Scientist: The surface in question is a patch of helices, with some strand and loop, on a DUF2442 domain-containing protein from Bacillota. The binder is a nanobody, numbered sequentially along its chain.

The target sequence is MIPRIRDIKTKDDYTLIVFFENDKVKEYNVKKLIKQNKNFEILKDKIIFNMVKVDPGGYGISWNDNIDLSEYELWINGKEIE

The starting nanobody is QVKLEESGGGLVQAGGSLRLSCAASERSVSNYNMAWFRQAPGAEREFVAVISGIGGSPYYADSVKGRFTISRDNAKVTVYLQMNNLKREDTAVYFCAVTRLGRRPLTPEGVDYWGQGTQVTVSS

Predicted starting complex, target first:
């Protein structure tokens, strides 16, 4: 089962640190996403990139109404750390 | 409006194989998650498999793991479902689905566009 997201942090270089409710922590780098999807190009601006928040319920993260990622994407394509 | 055209359904004996295809009419969804759902008679539409739009990483419902393989051809904006070792329980209408990256692709409520469905019937 895909766990809900408990918390999110950012670090250089365009990397999300995703804390899941099952206590797993994964890194997700958005550079590939920025290059492949025009909707995400504004994340090149580090101020905007760092504004990310966990959606109510933990089923995703959002930068705004149009720029978001689901818990599915972060879990499946994230890289476990530690 | 994006149109999804499924093909490859049919009648097959238990233990047999089928390959489903679904082509999207527009490249605007080429980076969307592409998925298969199915609906058996009298049941709700259920998730089968999804492949990520940007990573190509597949995810499967437990009932089909090891038997079904999802893949995609991004140049043709087409998703495939290779179904092996089919069981009577796999009998359903199979629906192609596309979902933007911010929506949940494992639930029908997250789906942006649906295909019309293709019937798969597994006989004993």

Colleague: Every structure and outcome here is computed by a prediction model, not measured. Each trial modifies the best design so far, beginning with this nanobody, which the model cannot place reliably on the target.

Scientist: What does Val50Leu, in CDR2, do?

Colleague: It scores below the starting design, which stays. Leucine adds a carbon to a hydrophobic side chain, but neither version docks convincingly, so contacts cannot explain the difference.

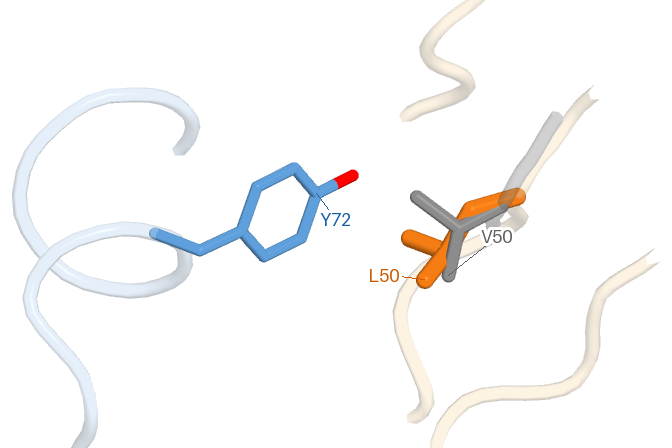
Val50Leu with target Tyr72; in close-ups the old side chain is gray, the new one orange and the target's residues blue. Only one of the repeated predictions is pictured each time, with dashes for its possible hydrogen bonds; the text goes by what most predictions agree on, which may be fewer bonds.

Scientist: And Asn31Thr + Ile54Val, in CDR1 and CDR2?

Colleague: The modelled interface improves, making this the best design so far. A defined binding mode appears: Thr31 rests against target Gln36 and Asn37 and hydrogen-bonds to Asn37, while Val54 meets target Leu33. A hydroxyl suits the amides and a hydrophobic group suits the leucine, though neither mutation can be credited alone.

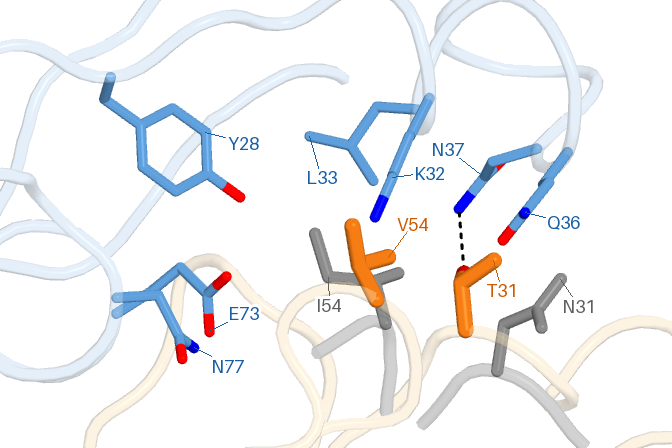
Asn31Thr + Ile54Val with target Tyr28, Lys32, Leu33, Gln36, Asn37, Glu73 and Asn77.

Scientist: What about Tyr59Ile in the binder's CDR2?

Colleague: Predicted binding is weaker, so tyrosine stays. Its ring lies against target Tyr72 and Ile76, and with isoleucine the docking becomes uncertain. A broad aromatic face probably covers that pair better than a short, branched chain.

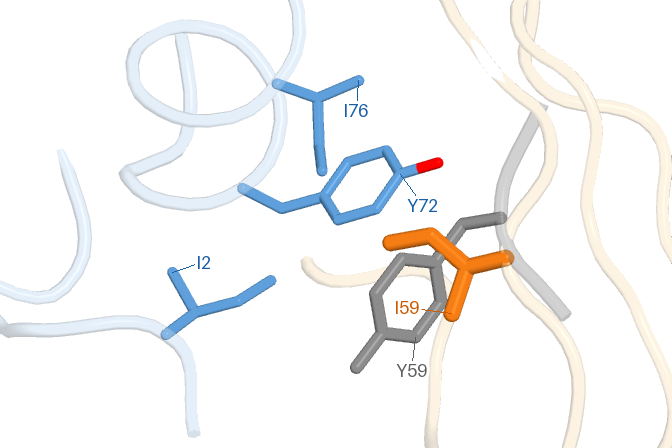
Binder Tyr59Ile with target Ile2, Tyr72 and Ile76.

Scientist: How does Leu101Tyr + Arg104Gln fare in CDR3?

Colleague: It comes out far behind in the prediction and is dropped. Leu101 nestles against target Leu33 and Leu69, its backbone hydrogen-bonded to Ser70. Arg104 touches the target's own Tyr59 and forms a salt bridge with Glu71. The variant has no dependable placement; the added bulk, the lost charge or both could be responsible.

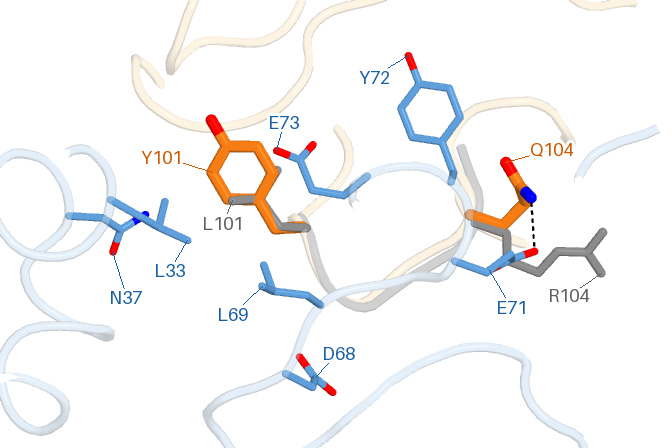
Leu101Tyr + Arg104Gln with target Leu33, Asn37, Asp68, Leu69, Glu71, Tyr72 and Glu73.

Scientist: What happens with Thr31Glu in CDR1?

Colleague: Predicted affinity decreases, and threonine is kept. Its fit against target Gln36 and Asn37 gives way to an unsettled complex. Glutamate can accept hydrogen bonds, but may be too long, or too costly to shield from water, in this spot.

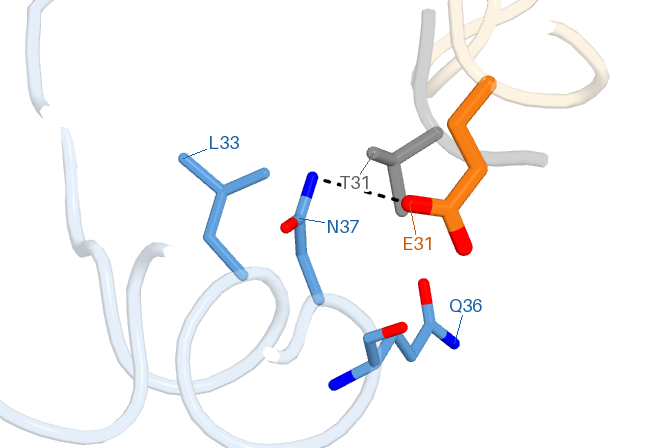
Thr31Glu with target Leu33, Gln36 and Asn37.

Scientist: And Pro105Tyr in CDR3?

Colleague: The modelled interface deteriorates sharply, so proline remains. It sits against target Tyr72, whereas the variant cannot be positioned with confidence. Proline pairs well with aromatic rings and stiffens loops, and tyrosine may sacrifice both benefits.

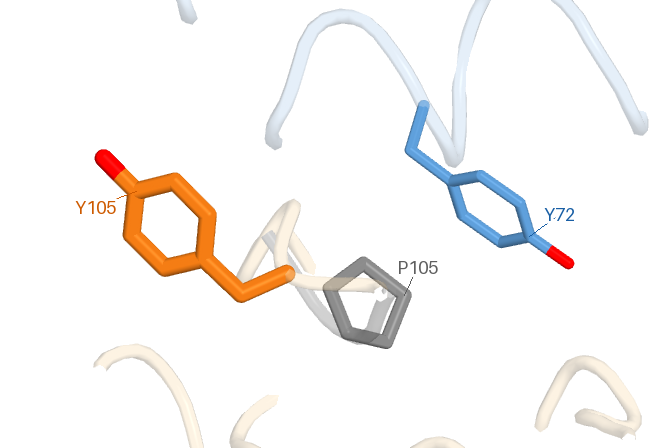
Pro105Tyr with target Tyr72, the variant laid onto the earlier design's pose.

Scientist: What does Arg103Lys do, in the same loop?

Colleague: It scores above the best design so far and replaces it. Both residues are positive and only graze target Ser70, so local contacts explain little. However, binder Arg100 gains a salt bridge with target Asp68, perhaps because the slimmer lysine lets the loop settle differently.

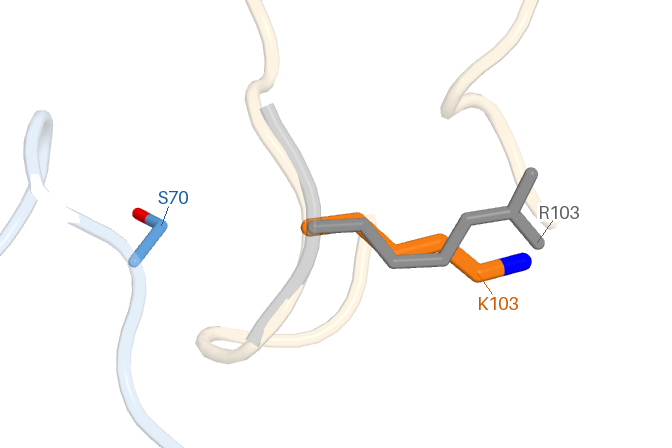
Arg103Lys with target Ser70.

Scientist: How about Ser52Arg in CDR2?

Colleague: Predicted binding is much weaker, and serine is retained. It hydrogen-bonds to target Asn77, while arginine leaves the model unsure where the nanobody sits. There is probably too little room for so long a side chain.

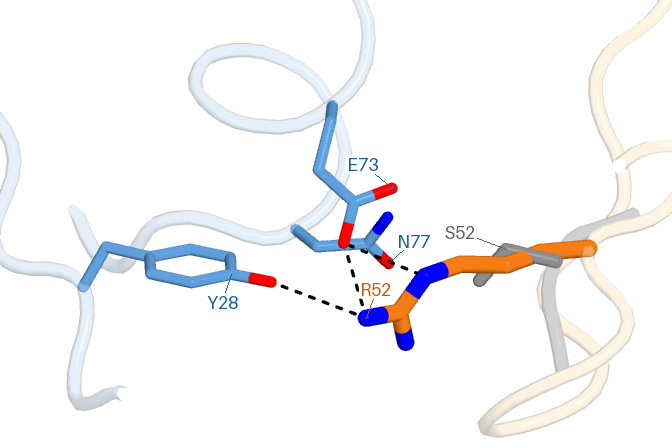
Ser52Arg with target Tyr28, Glu73 and Asn77.

Scientist: And Gly56Arg + Gly102Asn, in CDR2 and CDR3?

Colleague: The pair scores far below the best design so far, so both glycines stay. Gly56 brushes target Asn77, but Arg56 finds no lasting partner. Gly102 skims target Asp68, Leu69 and Ser70; Asn102 leans on Asp68 and hydrogen-bonds to it, and binder Leu101 reaches target Phe40. Meanwhile, Arg100 loses its salt bridge and binder Tyr59 leaves target Tyr72. The new contacts seem a poor trade, though either mutation could be at fault.

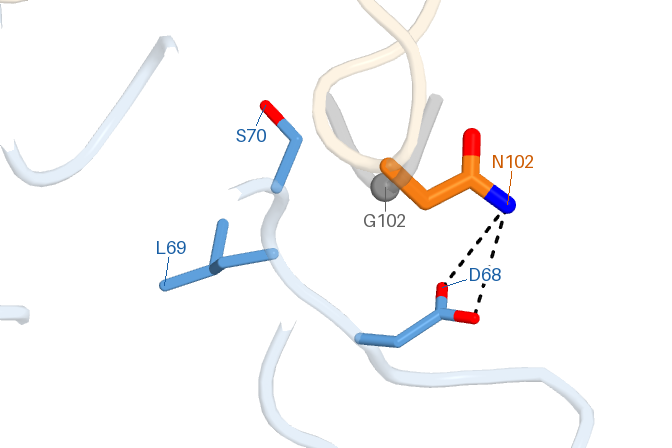
Gly102Asn with target Asp68, Leu69 and Ser70.

Scientist: What comes of Ser57Ile in CDR2?

Colleague: Predicted affinity increases greatly, and this becomes the best design so far. Serine offers a hydrogen bond to target Asn77. Isoleucine lies against both Ile76 and Asn77, and the backbones of binder Ile57 and Gly56 now hydrogen-bond to Asn77. The likely benefit is that the side chain covers hydrophobic surface while the main chain satisfies the amide.

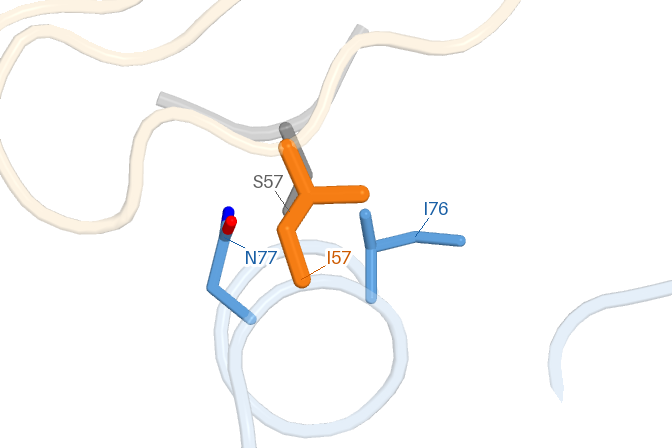
Ser57Ile with target Ile76 and Asn77.

Scientist: What if that position then takes Ile57Leu?

Colleague: The modelled interface deteriorates markedly, so isoleucine stays. Leucine still contacts target Ile76 and Asn77, but the backbone hydrogen bonds from binder positions 56 and 57 disappear. The two residues are isomers, which points to shape: isoleucine branches next to the backbone and may hold it in a bonding position.

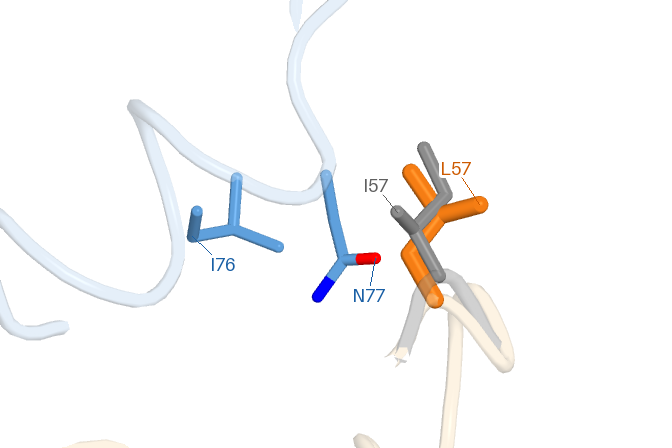
Ile57Leu with target Ile76 and Asn77.

Scientist: And Thr31Ala in CDR1?

Colleague: It falls far behind in the prediction and is set aside. By now Thr31 touches target Leu33, Gln36 and Asn37 and hydrogen-bonds to Asn37, whereas alanine only just reaches Gln36. Binder Val54 also loses Leu33, and Gly56 and Ile57 lose their bonds to Asn77. Threonine therefore seems to help seat CDR2 as well.

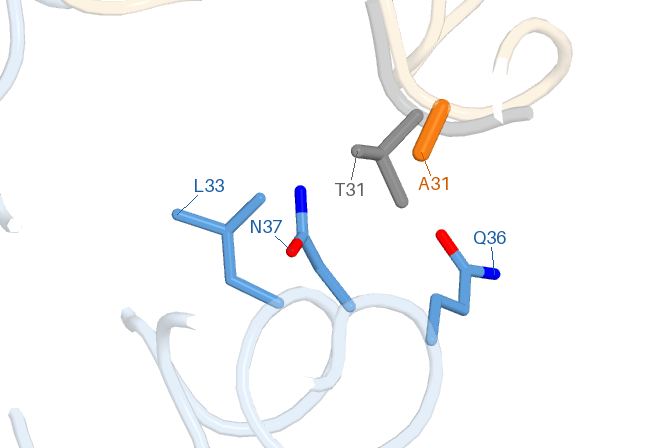
Thr31Ala with target Leu33, Gln36 and Asn37.

Scientist: How does Val54Pro do in CDR2?

Colleague: Predicted affinity decreases steeply, and valine is kept. Valine contacts target Lys32 and Leu33; proline keeps Leu33 but exchanges Lys32 for Glu73. Binder Thr31 slips off Leu33, and the backbone bonds from Gly56 and Ile57 to Asn77 vanish. Proline's ring restricts the backbone and plausibly reshapes the loop.

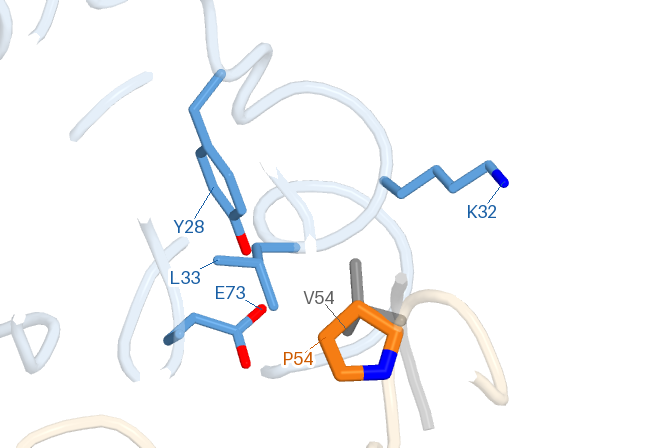
Val54Pro with target Tyr28, Lys32, Leu33 and Glu73.

Scientist: What about Gly102Ser in CDR3?

Colleague: Predicted binding is far weaker, so glycine remains. It makes only light contact with target Asp68, Leu69 and Ser70, yet serine leaves no trustworthy docking. The loop may need glycine's flexibility or lack of a side chain, which would also fit the earlier variant carrying Asn102.

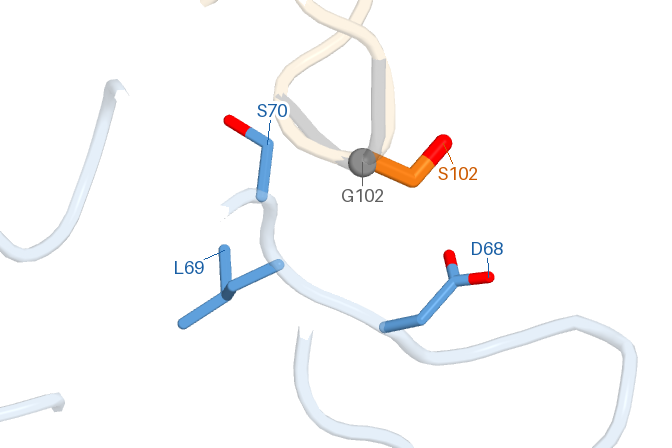
Gly102Ser with target Asp68, Leu69 and Ser70.

Scientist: And next door, Leu101Phe?

Colleague: That scores well below the best design so far and is discarded. Leucine fits against target Leu33 and Leu69 with its backbone bonded to Ser70, but phenylalanine yields no clear binding mode. Both are hydrophobic, so the larger, flat ring is probably the wrong shape, as tyrosine's may be.

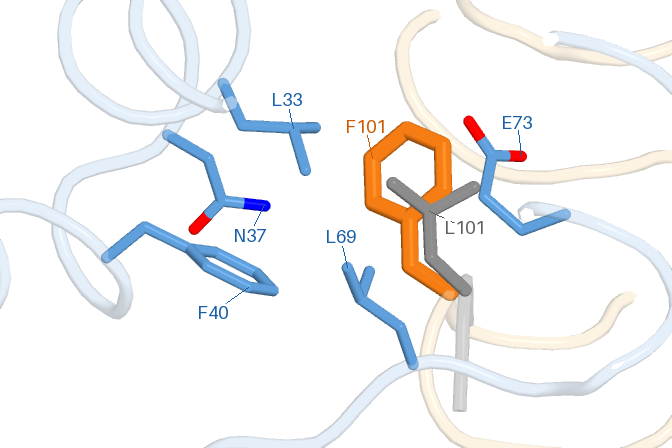
Leu101Phe with target Leu33, Asn37, Phe40, Leu69 and Glu73.

Scientist: What does Gly53Arg + Val54Ser do in CDR2?

Colleague: The modelled interface deteriorates greatly, and neither mutation is kept. Gly53 is in slight contact with target Gln36, and Val54 lies on Lys32 and Leu33, but the variant docks differently. Arg53 forms a salt bridge with target Asp68 and hydrogen-bonds to Ser62 and the Asp65 backbone. Ser54 touches Asn66 and Ile67 and hydrogen-bonds to Asp68 and the Asn66 backbone. These polar contacts apparently fail to make up for the original arrangement.

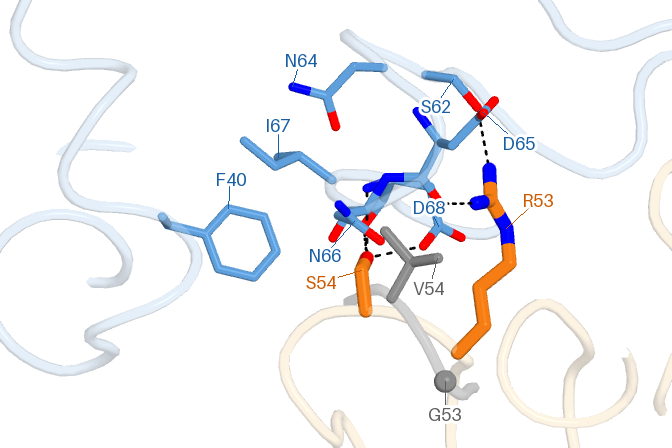
Gly53Arg + Val54Ser with target Phe40, Ser62 and Asn64 through Asp68, the old binder laid onto the new pose.

Scientist: And Ser52Arg + Leu101Tyr, across CDR2 and CDR3?

Colleague: Predicted affinity decreases heavily, so the design is unchanged. Ser52 now sits at the fringe of target Glu73 and Asn77, and Leu101 holds its place at Leu33, Leu69 and Ser70. With both enlarged, no reliable complex emerges. Crowding would fit the earlier trials at both positions, but their shares cannot be separated here.

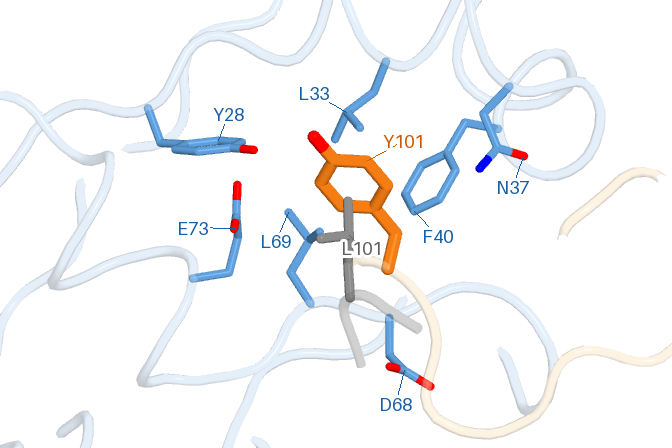
Leu101Tyr with target Tyr28, Leu33, Asn37, Phe40, Asp68, Leu69 and Glu73.

Scientist: How does Thr31Ser + Asn33Val fare in CDR1?

Colleague: It comes out well behind in the prediction and is not adopted. Serine keeps the hydrogen bond to target Asn37 but lacks threonine's close fit against Leu33, Gln36 and Asn37. Binder Asn33 grazes target Tyr72 and Glu73, and valine only Glu73. Threonine's methyl group may matter alongside its hydroxyl, although Asn33Val could also contribute.

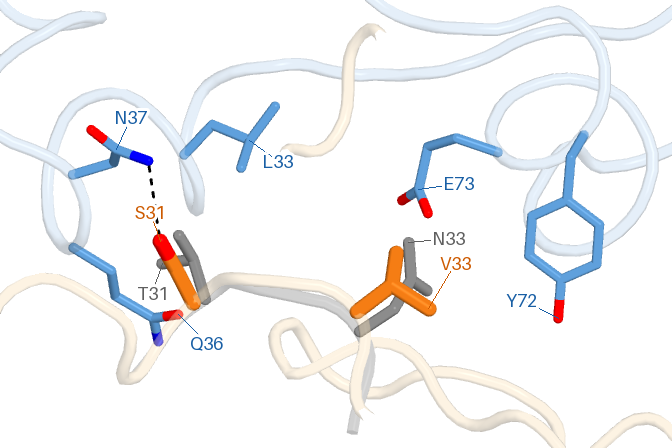
Thr31Ser + Asn33Val with target Leu33, Gln36, Asn37, Tyr72 and Glu73.

Scientist: Which design is best overall?

Colleague: The one carrying Asn31Thr + Ile54Val + Ser57Ile + Arg103Lys. It scores far above the start, and its interface is predicted with confidence.

Its sequence is QVKLEESGGGLVQAGGSLRLSCAASERSVSTYNMAWFRQAPGAEREFVAVISGVGGIPYYADSVKGRFTISRDNAKVTVYLQMNNLKREDTAVYFCAVTRLGKRPLTPEGVDYWGQGTQVTVSS

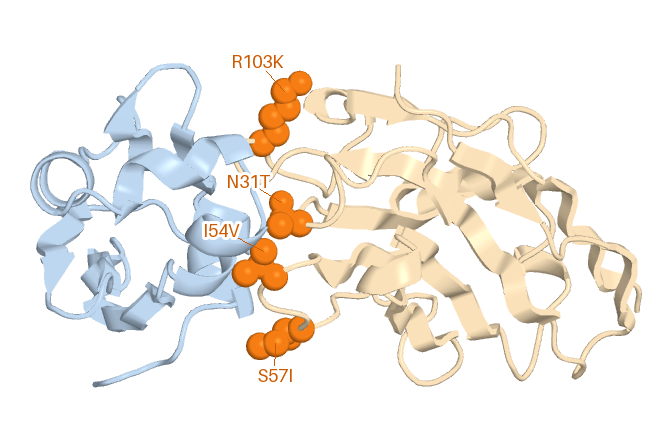
The whole final complex, with the target pale blue, the binder pale orange and the side chains that differ from the start as orange spheres.

Scientist: So what does this target want from a binder?

Colleague: The predictions favor closely fitted hydrophobic side chains supported by hydrogen bonds. The target helix bearing Lys32, Leu33, Gln36 and Asn37 suits a small hydroxyl-bearing threonine at binder position 31 and a compact valine at 54. Target Ile76 and Asn77 favor isoleucine at 57, with the backbone of 56 and 57 bonding to Asn77. Target Tyr72 is covered by the binder's aromatic Tyr59 and rigid Pro105, along with Val50 and Leu106.

In CDR3, the predictions favor leucine at 101 against target Leu33 and Leu69, with the backbones of Leu101 and Lys103 bonding to Ser70. Positive side chains, Arg100 and Arg104, pair with target Asp68 and Glu71.

They disfavor bulk at binder positions 52, 101 and 105, a side chain at 102, proline at 54, and glutamate or alanine at 31. Even a similar residue, such as leucine at 57, can be costly, and new polar contacts are best avoided when they come at the expense of the existing fit.